Scientist: Which surface does this 87-residue minibinder cover on L-2,4-diaminobutyric acid acetyltransferase from Mycobacteriales?

The target is: MRPDNESAIPSTVPDTVHTAETPSRRAETGPLTELRSPGISDGVRMWEIARDSRVLDLNSSYAYVLWCRDFAATSIVAEVDGRVGGFATAFVRPRVPDTLFLWQIAVDEQLRGQRLAAAMLNELLDRVADRGITRLETTISPDNPASQALFTGVARHRGVPITRQPLFTAEDFPPGHEPEELYTVGAPRA

The starting binder is: MTEEDRKQFVADFLREFDKLSPADQKLVLSILKALFKQRGIDTSDVDFSNPSPEDQQKMGEKLEQILAMGDPEAIDAIYDLMDFMAQ

Folding the sequences together gives this model.
Amino acid sequence: MRPDNESAIPSTVPDTVHTAETPSRRAETGPLTELRSPGISDGVRMWEIARDSRVLDLNSSYAYVLWCRDFAATSIVAEVDGRVGGFATAFVRPRVPDTLFLWQIAVDEQLRGQRLAAAMLNELLDRVADRGITRLETTISPDNPASQALFTGVARHRGVPITRQPLFTAEDFPPGHEPEELYTVGAPRA
Amino acid sequence: MTEEDRKQFVADFLREFDKLSPADQKLVLSILKALFKQRGIDTSDVDFSNPSPEDQQKMGEKLEQILAMGDPEAIDAIYDLMDFMAQ
């Protein structure tokens, strides 16, 4: 639910002139898709997408709402036909300022198959490039090949290496949780 | 995606796979094996650690099968792997 104003330009009617806000980038194919920073009002929808995924560790709705206030600049949502249908939550590692850590990425079930996750990641990385961020980290369980493929494709698209190594074992979690391997997109630290 | 489109995509996929370094091939194979296994596609008749030409043909058949199943998440993953390979 993105408010229009006189300077915001919807993609369908060229006779409208609106005040520009932070530019949004459309995905190259499919329905009207806007890739933008989240706002507080997106938090509940992000929570719903995570809940409905059934594969993500679900956080409280409060966590997503707070994330949208404090980590918006390093996160992204995909708004499809006026409704958020995907998100990525990320933050700059506090003691490693050249490294963005991607916490969660999810796409609404009805919007999968449109390469939306890859579009969100590439746009996010483009947006944060001028902040000195040269490396993307995330953790992926061995039973999540979709995420493994996603980050592998992003690394190649951006012309950077990808590595994986152990990080969190199953014993670091309550019983039944898979281990999480560290995937690093970008040159290793010296 | 028609049957003809799937066959052409898979042929292109395997062609790009053959151009990869051994390390990159190993990464793609590990991801493909997990994708097939999650979707109930038999992986026991292919050596994913060191595939023969016959194994690669069987992988192509499994790729056609998984694309035909129409699972959007698997399709996205396969396209992401193609992006990895086709640079």

Colleague: It covers a helix rich in small side chains and a neighbouring loop, with arginines around the edge, mainly using its second and fourth helices. All structures and binding effects here are computed from modelled interfaces, not measured.

Scientist: The first trial is L27G, in binder helix 2, where leucine grazes target T152, I162 and R164. Is that an improvement or a regression?

Colleague: A large predicted regression, with no reliable placement of the binder. Glycine probably removes packing and loosens the helix. The parent sequence, meaning the best design so far, stays unchanged.

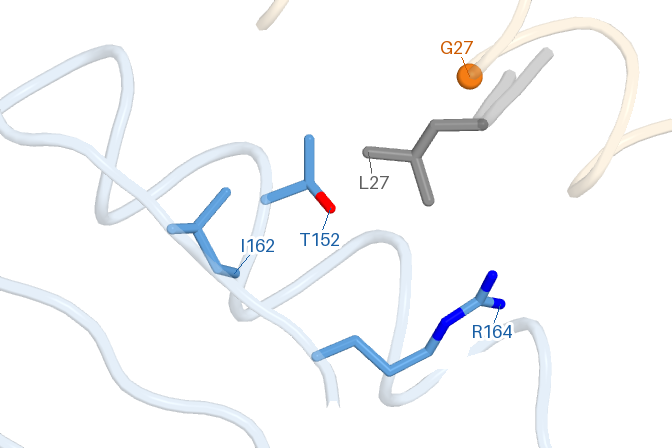
L27G beside target T152, I162 and R164, with the old side chain gray, the new residue orange and target residues blue. Only one of the repeated predictions is pictured each time, with dashes for its possible hydrogen bonds; the description keeps to bonds found in a majority of the models.

Scientist: Binder loop residue D83 forms a salt bridge with target R115. Would D83Q make the complex more or less stable?

Colleague: About equally stable in the model, so aspartate stays. Glutamine hydrogen-bonds to target R115 and H157, perhaps offsetting the missing bridge and some contacts lost by binder D76.

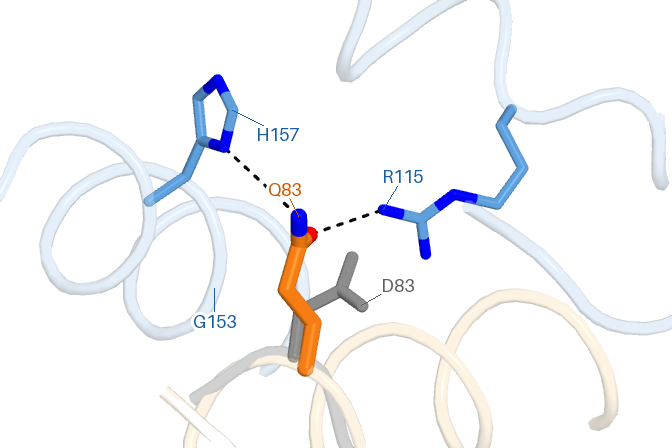
D83Q with target R115, G153 and H157.

Scientist: True or false: D83L, replacing that same bridging aspartate, binds less tightly than the parent sequence.

Colleague: True, as predicted, and no dependable arrangement emerges. Unlike glutamine, leucine has no hydrogen-bonding side chain, which suggests this spot needs polarity.

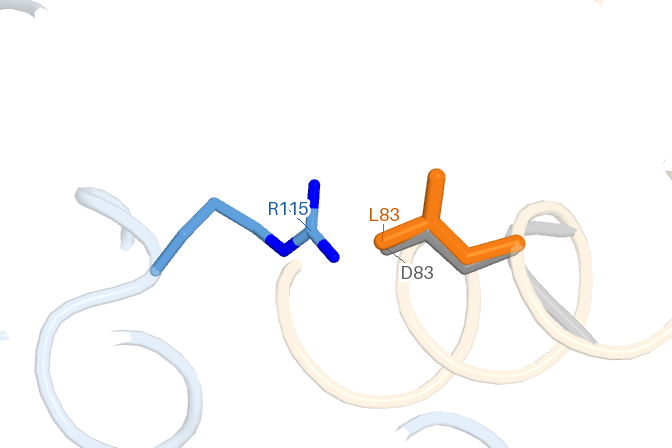
D83L overlaid on the earlier pose, beside target R115.

Scientist: P72, in binder helix 4, rests against target R112. Does P72I raise, lower or preserve binding?

Colleague: It preserves predicted binding, and proline stays. Isoleucine meets the same arginine, though binder D76 loses some contacts. Either nonpolar side chain seems adequate.

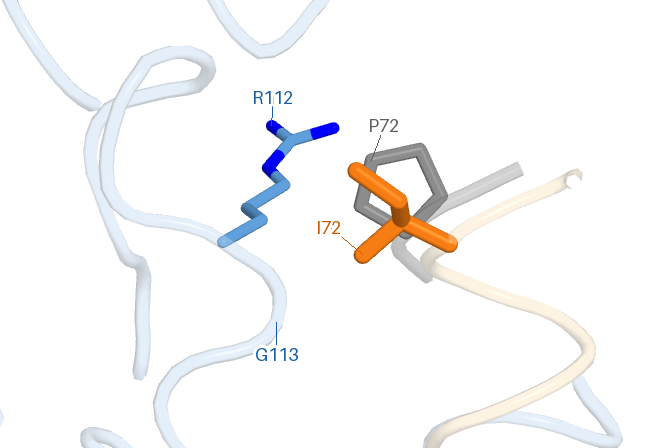
P72I with target R112 and G113.

Scientist: Binder loop residue M85 only brushes target R156. Is M85F a step forward or back?

Colleague: A predicted step forward, so it enters the parent sequence. Phenylalanine also just brushes that arginine, leaving the gain unexplained.

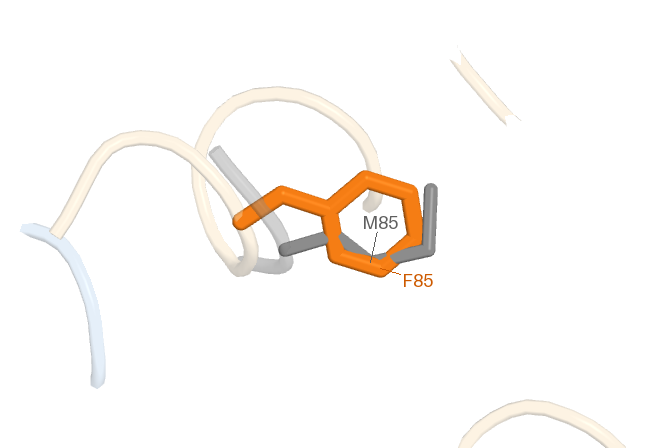
M85F, with no target residue near enough to draw.

Scientist: Y79, in binder helix 4, lies against target R115. What would Y79L do to the stability of the complex?

Colleague: The computed complex is more stable, and the replacement is kept. Leucine maintains the contact, and may fit the arginine's hydrocarbon stem better than the bulky ring does.

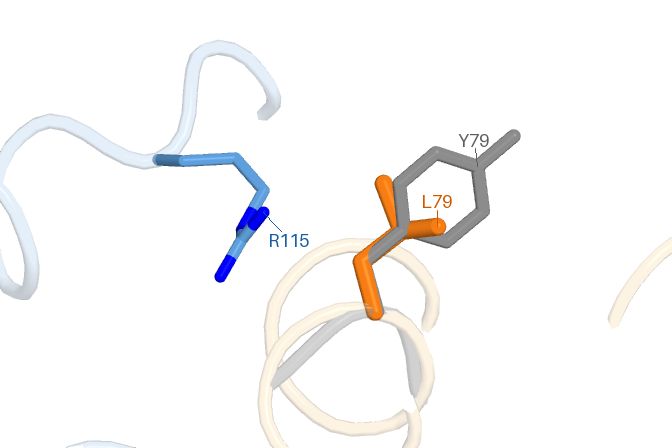
Y79L beside target R115.

Scientist: L20M/F84Y changes two binder loop residues. L20 has no steady contact, while F84 sits against target T152 and R156, its backbone hydrogen-bonding to the latter. Is it true that binding weakens?

Colleague: False; predicted binding tightens, and both carry forward. Methionine lies against target R156, while tyrosine skims target R115. Hydrogen bonds also appear from binder L81's backbone to target R156 and from binder D83 to target H157. These may help, but this trial cannot apportion the credit.

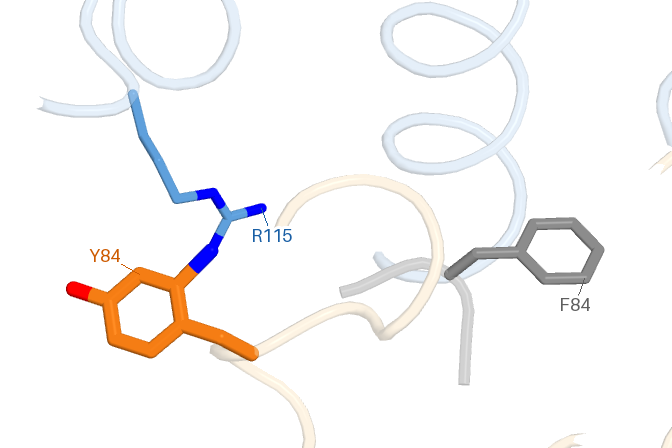
F84Y near target R115, with the old binder overlaid on the new pose.

Scientist: D80, in binder helix 4, makes a salt bridge with target R115 and touches target L150. Does binding rise, fall or hold with D80N?

Colleague: It is predicted to fall. Asparagine keeps the leucine contact but loses the bridge, and binder D83 lets go of target H157. Since the size is similar, the negative charge probably matters.

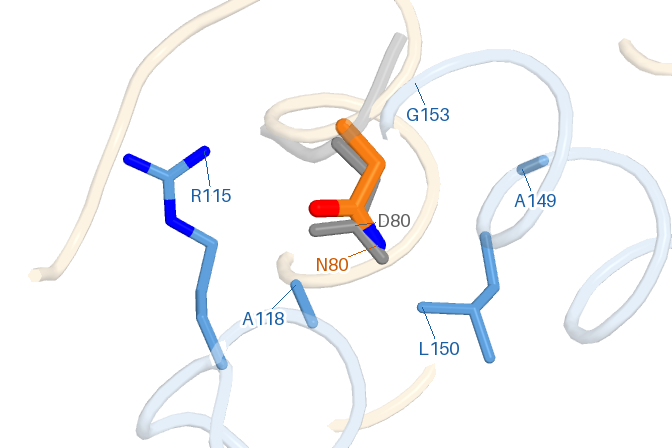
D80N among target R115, A118, A149, L150 and G153.

Scientist: E16, in binder helix 1, just reaches target R156. Is E16F an improvement or a regression?

Colleague: A regression in the model. Phenylalanine finds no lasting contact, and may forfeit a loose attraction between glutamate and arginine.

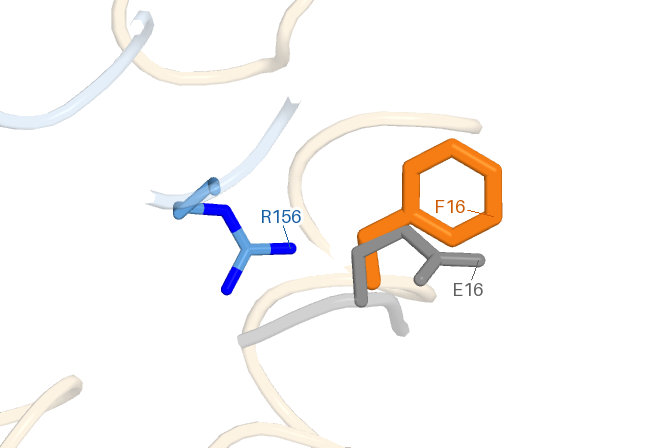
E16F near target R156.

Scientist: Binder L27 now leans on target T152 and R164, while binder Y84 skims target R115. Would L27I/Y84W stabilize or destabilize the complex?

Colleague: It is predicted to be far less stable. Isoleucine only grazes target T152, and tryptophan settles on target G153 and R156. The binder shifts, gaining a salt bridge from its D24 to target R156, but losing its M20 contact and its S30 hydrogen bond to target R164. Either isoleucine's branching or tryptophan's bulk could be responsible.

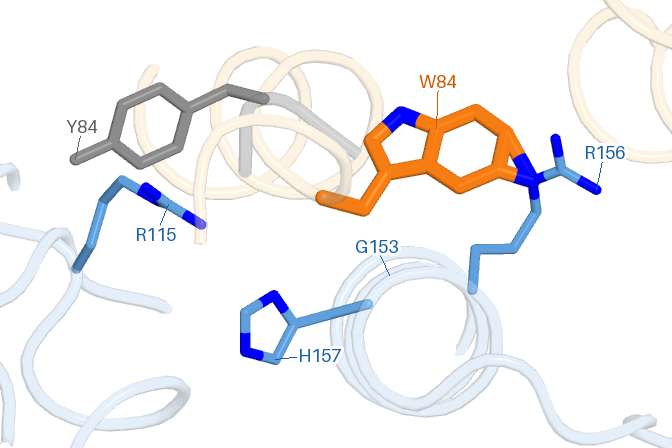
Y84W with target R115, G153, R156 and H157.

Scientist: M20L reverts the binder methionine lying against target R156. True or false: binding loosens.

Colleague: True, by prediction. Leucine makes no steady contact, and binder L81 loses its backbone hydrogen bond to that arginine. This isolates a contribution from methionine, probably through its longer, flexible reach.

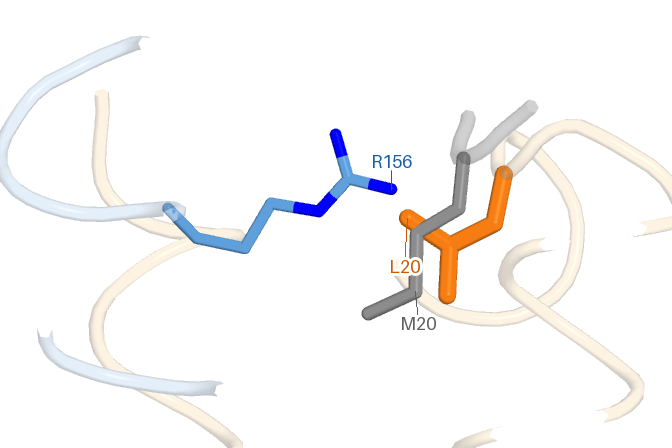
M20L beside target R156.

Scientist: D80G replaces the binder aspartate touching target R115 and L150. Does it raise, lower or preserve binding?

Colleague: It lowers predicted binding sharply. The binder moves, and glycine scarcely reaches target R115 and G153. Beyond the charge that asparagine also lacks, glycine probably sacrifices packing and helix stability.

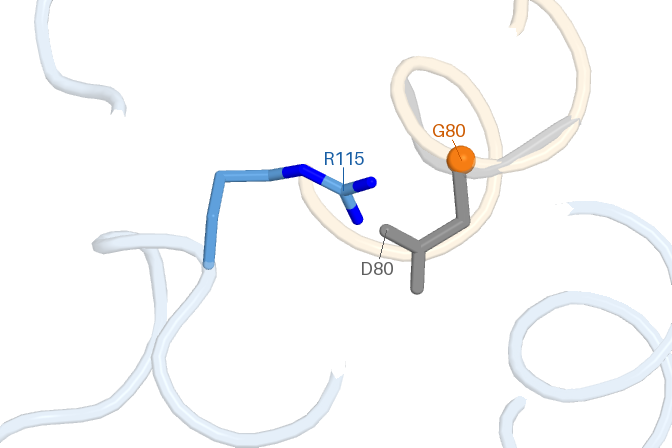
D80G near target R115, with the old binder superposed on the new pose.

Scientist: L35, in binder helix 2, presses on target P145. Is L35Q better or worse for binding?

Colleague: Far worse in the model. Glutamine still meets the proline, but binder I31 loses it, and binder L27 and S30 lose target R164. A polar amide seems to unsettle this hydrophobic helix face.

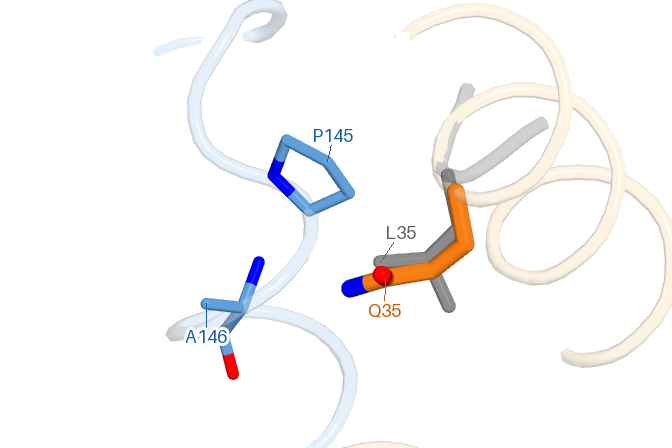
L35Q with target P145 and A146.

Scientist: Binder F85 now rests on target R115. Would the complex be more or less stable with F85M?

Colleague: Much less stable, as computed. Methionine has no steady partner, and the binder repositions. Its D80 and Y84 gain contacts while its M20, L27 and L81 lose some, so the cost may lie in that wider rearrangement.

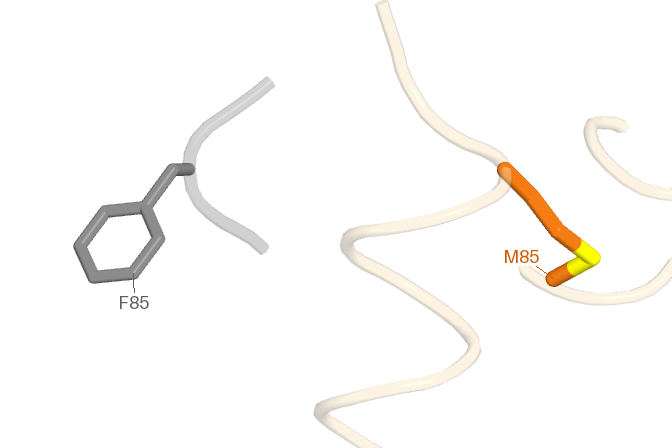
F85M, with the old binder overlaid on the new pose and no target residue close enough to show.

Scientist: F85Q replaces that same ring against target R115. Is it true that this variant binds less tightly?

Colleague: False; it is predicted to bind more tightly and becomes the parent sequence. Glutamine only lightly touches target R115 and H157. A ring is evidently unnecessary, but the contacts don't explain why both glutamine and phenylalanine beat methionine.

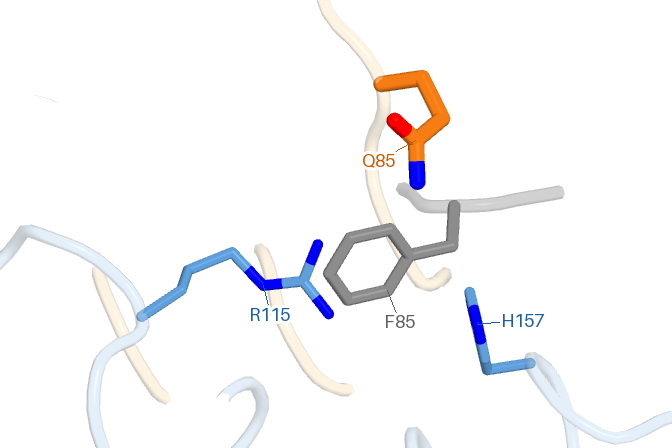
F85Q near target R115 and H157, with the old binder placed on the new pose.

Scientist: Binder M20 contacts target R156, and D76, in binder helix 4, hydrogen-bonds to the backbone of target G113, Q114 and R115. Is M20D/D76W an improvement or a regression?

Colleague: A large predicted regression. The new aspartate forms a salt bridge with target R156, while tryptophan reaches target T12, V13, P14 and R115. The binder shifts, and its I31, P72 and A77 lose contacts. Losing the hydrogen bonds to the target loop is a plausible cause, though neither replacement is tested alone.

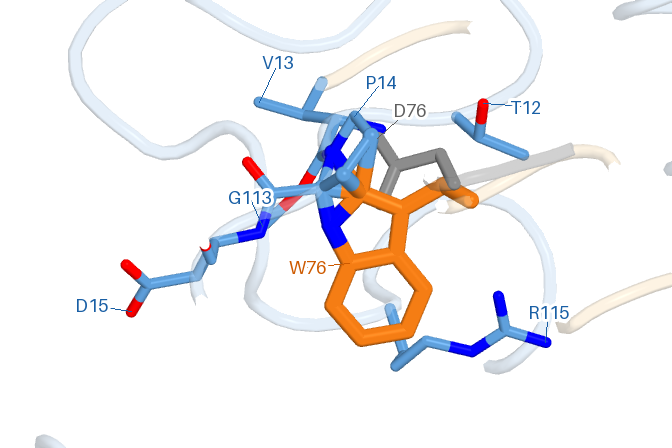
D76W with target T12, V13, P14, D15, G113 and R115, the old binder overlaid on the new pose.

Scientist: Binder D80 and D83 both pair with target R115, and also touch target L150 and H157, respectively. Does D80N/D83T raise, lower or preserve binding?

Colleague: It lowers predicted binding. Asparagine retains target L150, threonine grazes target R156 and H157, and binder A77 loses target A146. The missing salt bridges probably matter, but D80N alone is also worse, so threonine's share is unclear.

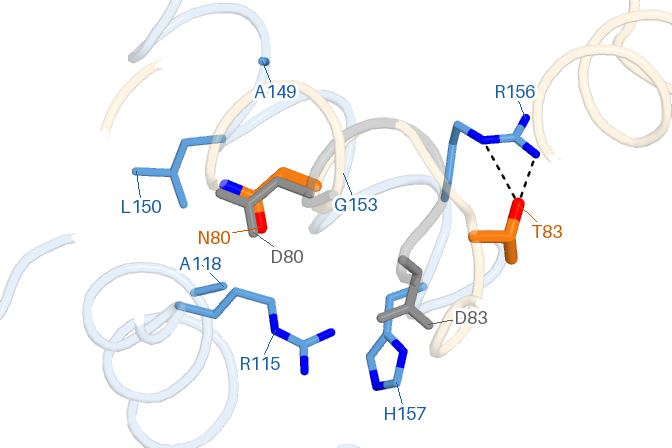
D80N/D83T among target R115, L150, R156, H157 and neighbours, with the old binder superposed on the new pose.

Scientist: Which design comes out best overall?

Colleague: The one carrying L20M/Y79L/F84Y/M85Q. It is predicted to bind far better than the start, with a confidently modelled interface.

Its sequence is: MTEEDRKQFVADFLREFDKMSPADQKLVLSILKALFKQRGIDTSDVDFSNPSPEDQQKMGEKLEQILAMGDPEAIDAILDLMDYQAQ

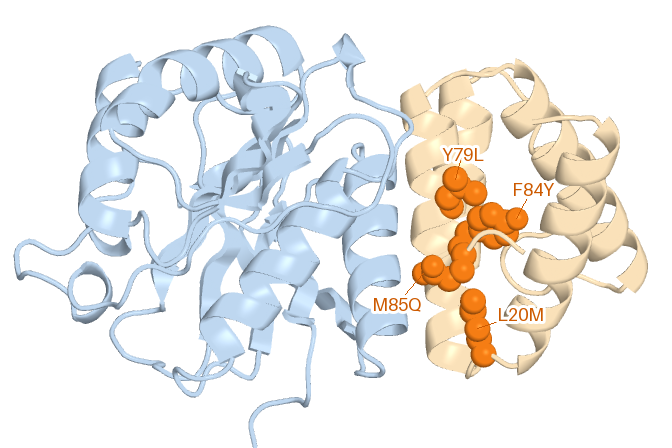
The final complex, with the target pale blue, the binder pale orange and side chains that differ from the start as orange spheres.

Scientist: So what does this target want from a binder?

Colleague: The predictions favor acidic side chains facing the target loop around R115: aspartate at binder position 80, aspartate or a hydrogen-bonding glutamine at 83, and probably aspartate at 76 to hold the loop's backbone. On binder helix 2, they favor keeping hydrophobic L27 against target R164 and L35 against target P145, where binder I31 also sits.

Elsewhere on the binder, they prefer methionine at 20 for reaching target R156, leucine at 79 and, for unclear reasons, glutamine at 85. Position 72 accepts proline or isoleucine, and tyrosine at 84 has no separately established benefit. They disfavor glycine at 27 or 80, asparagine at 80, glutamine at 35, leucine at 83 and phenylalanine at 16. New contacts alone are a poor guide, since every variant seen to shift the binder's placement has much weaker predicted binding.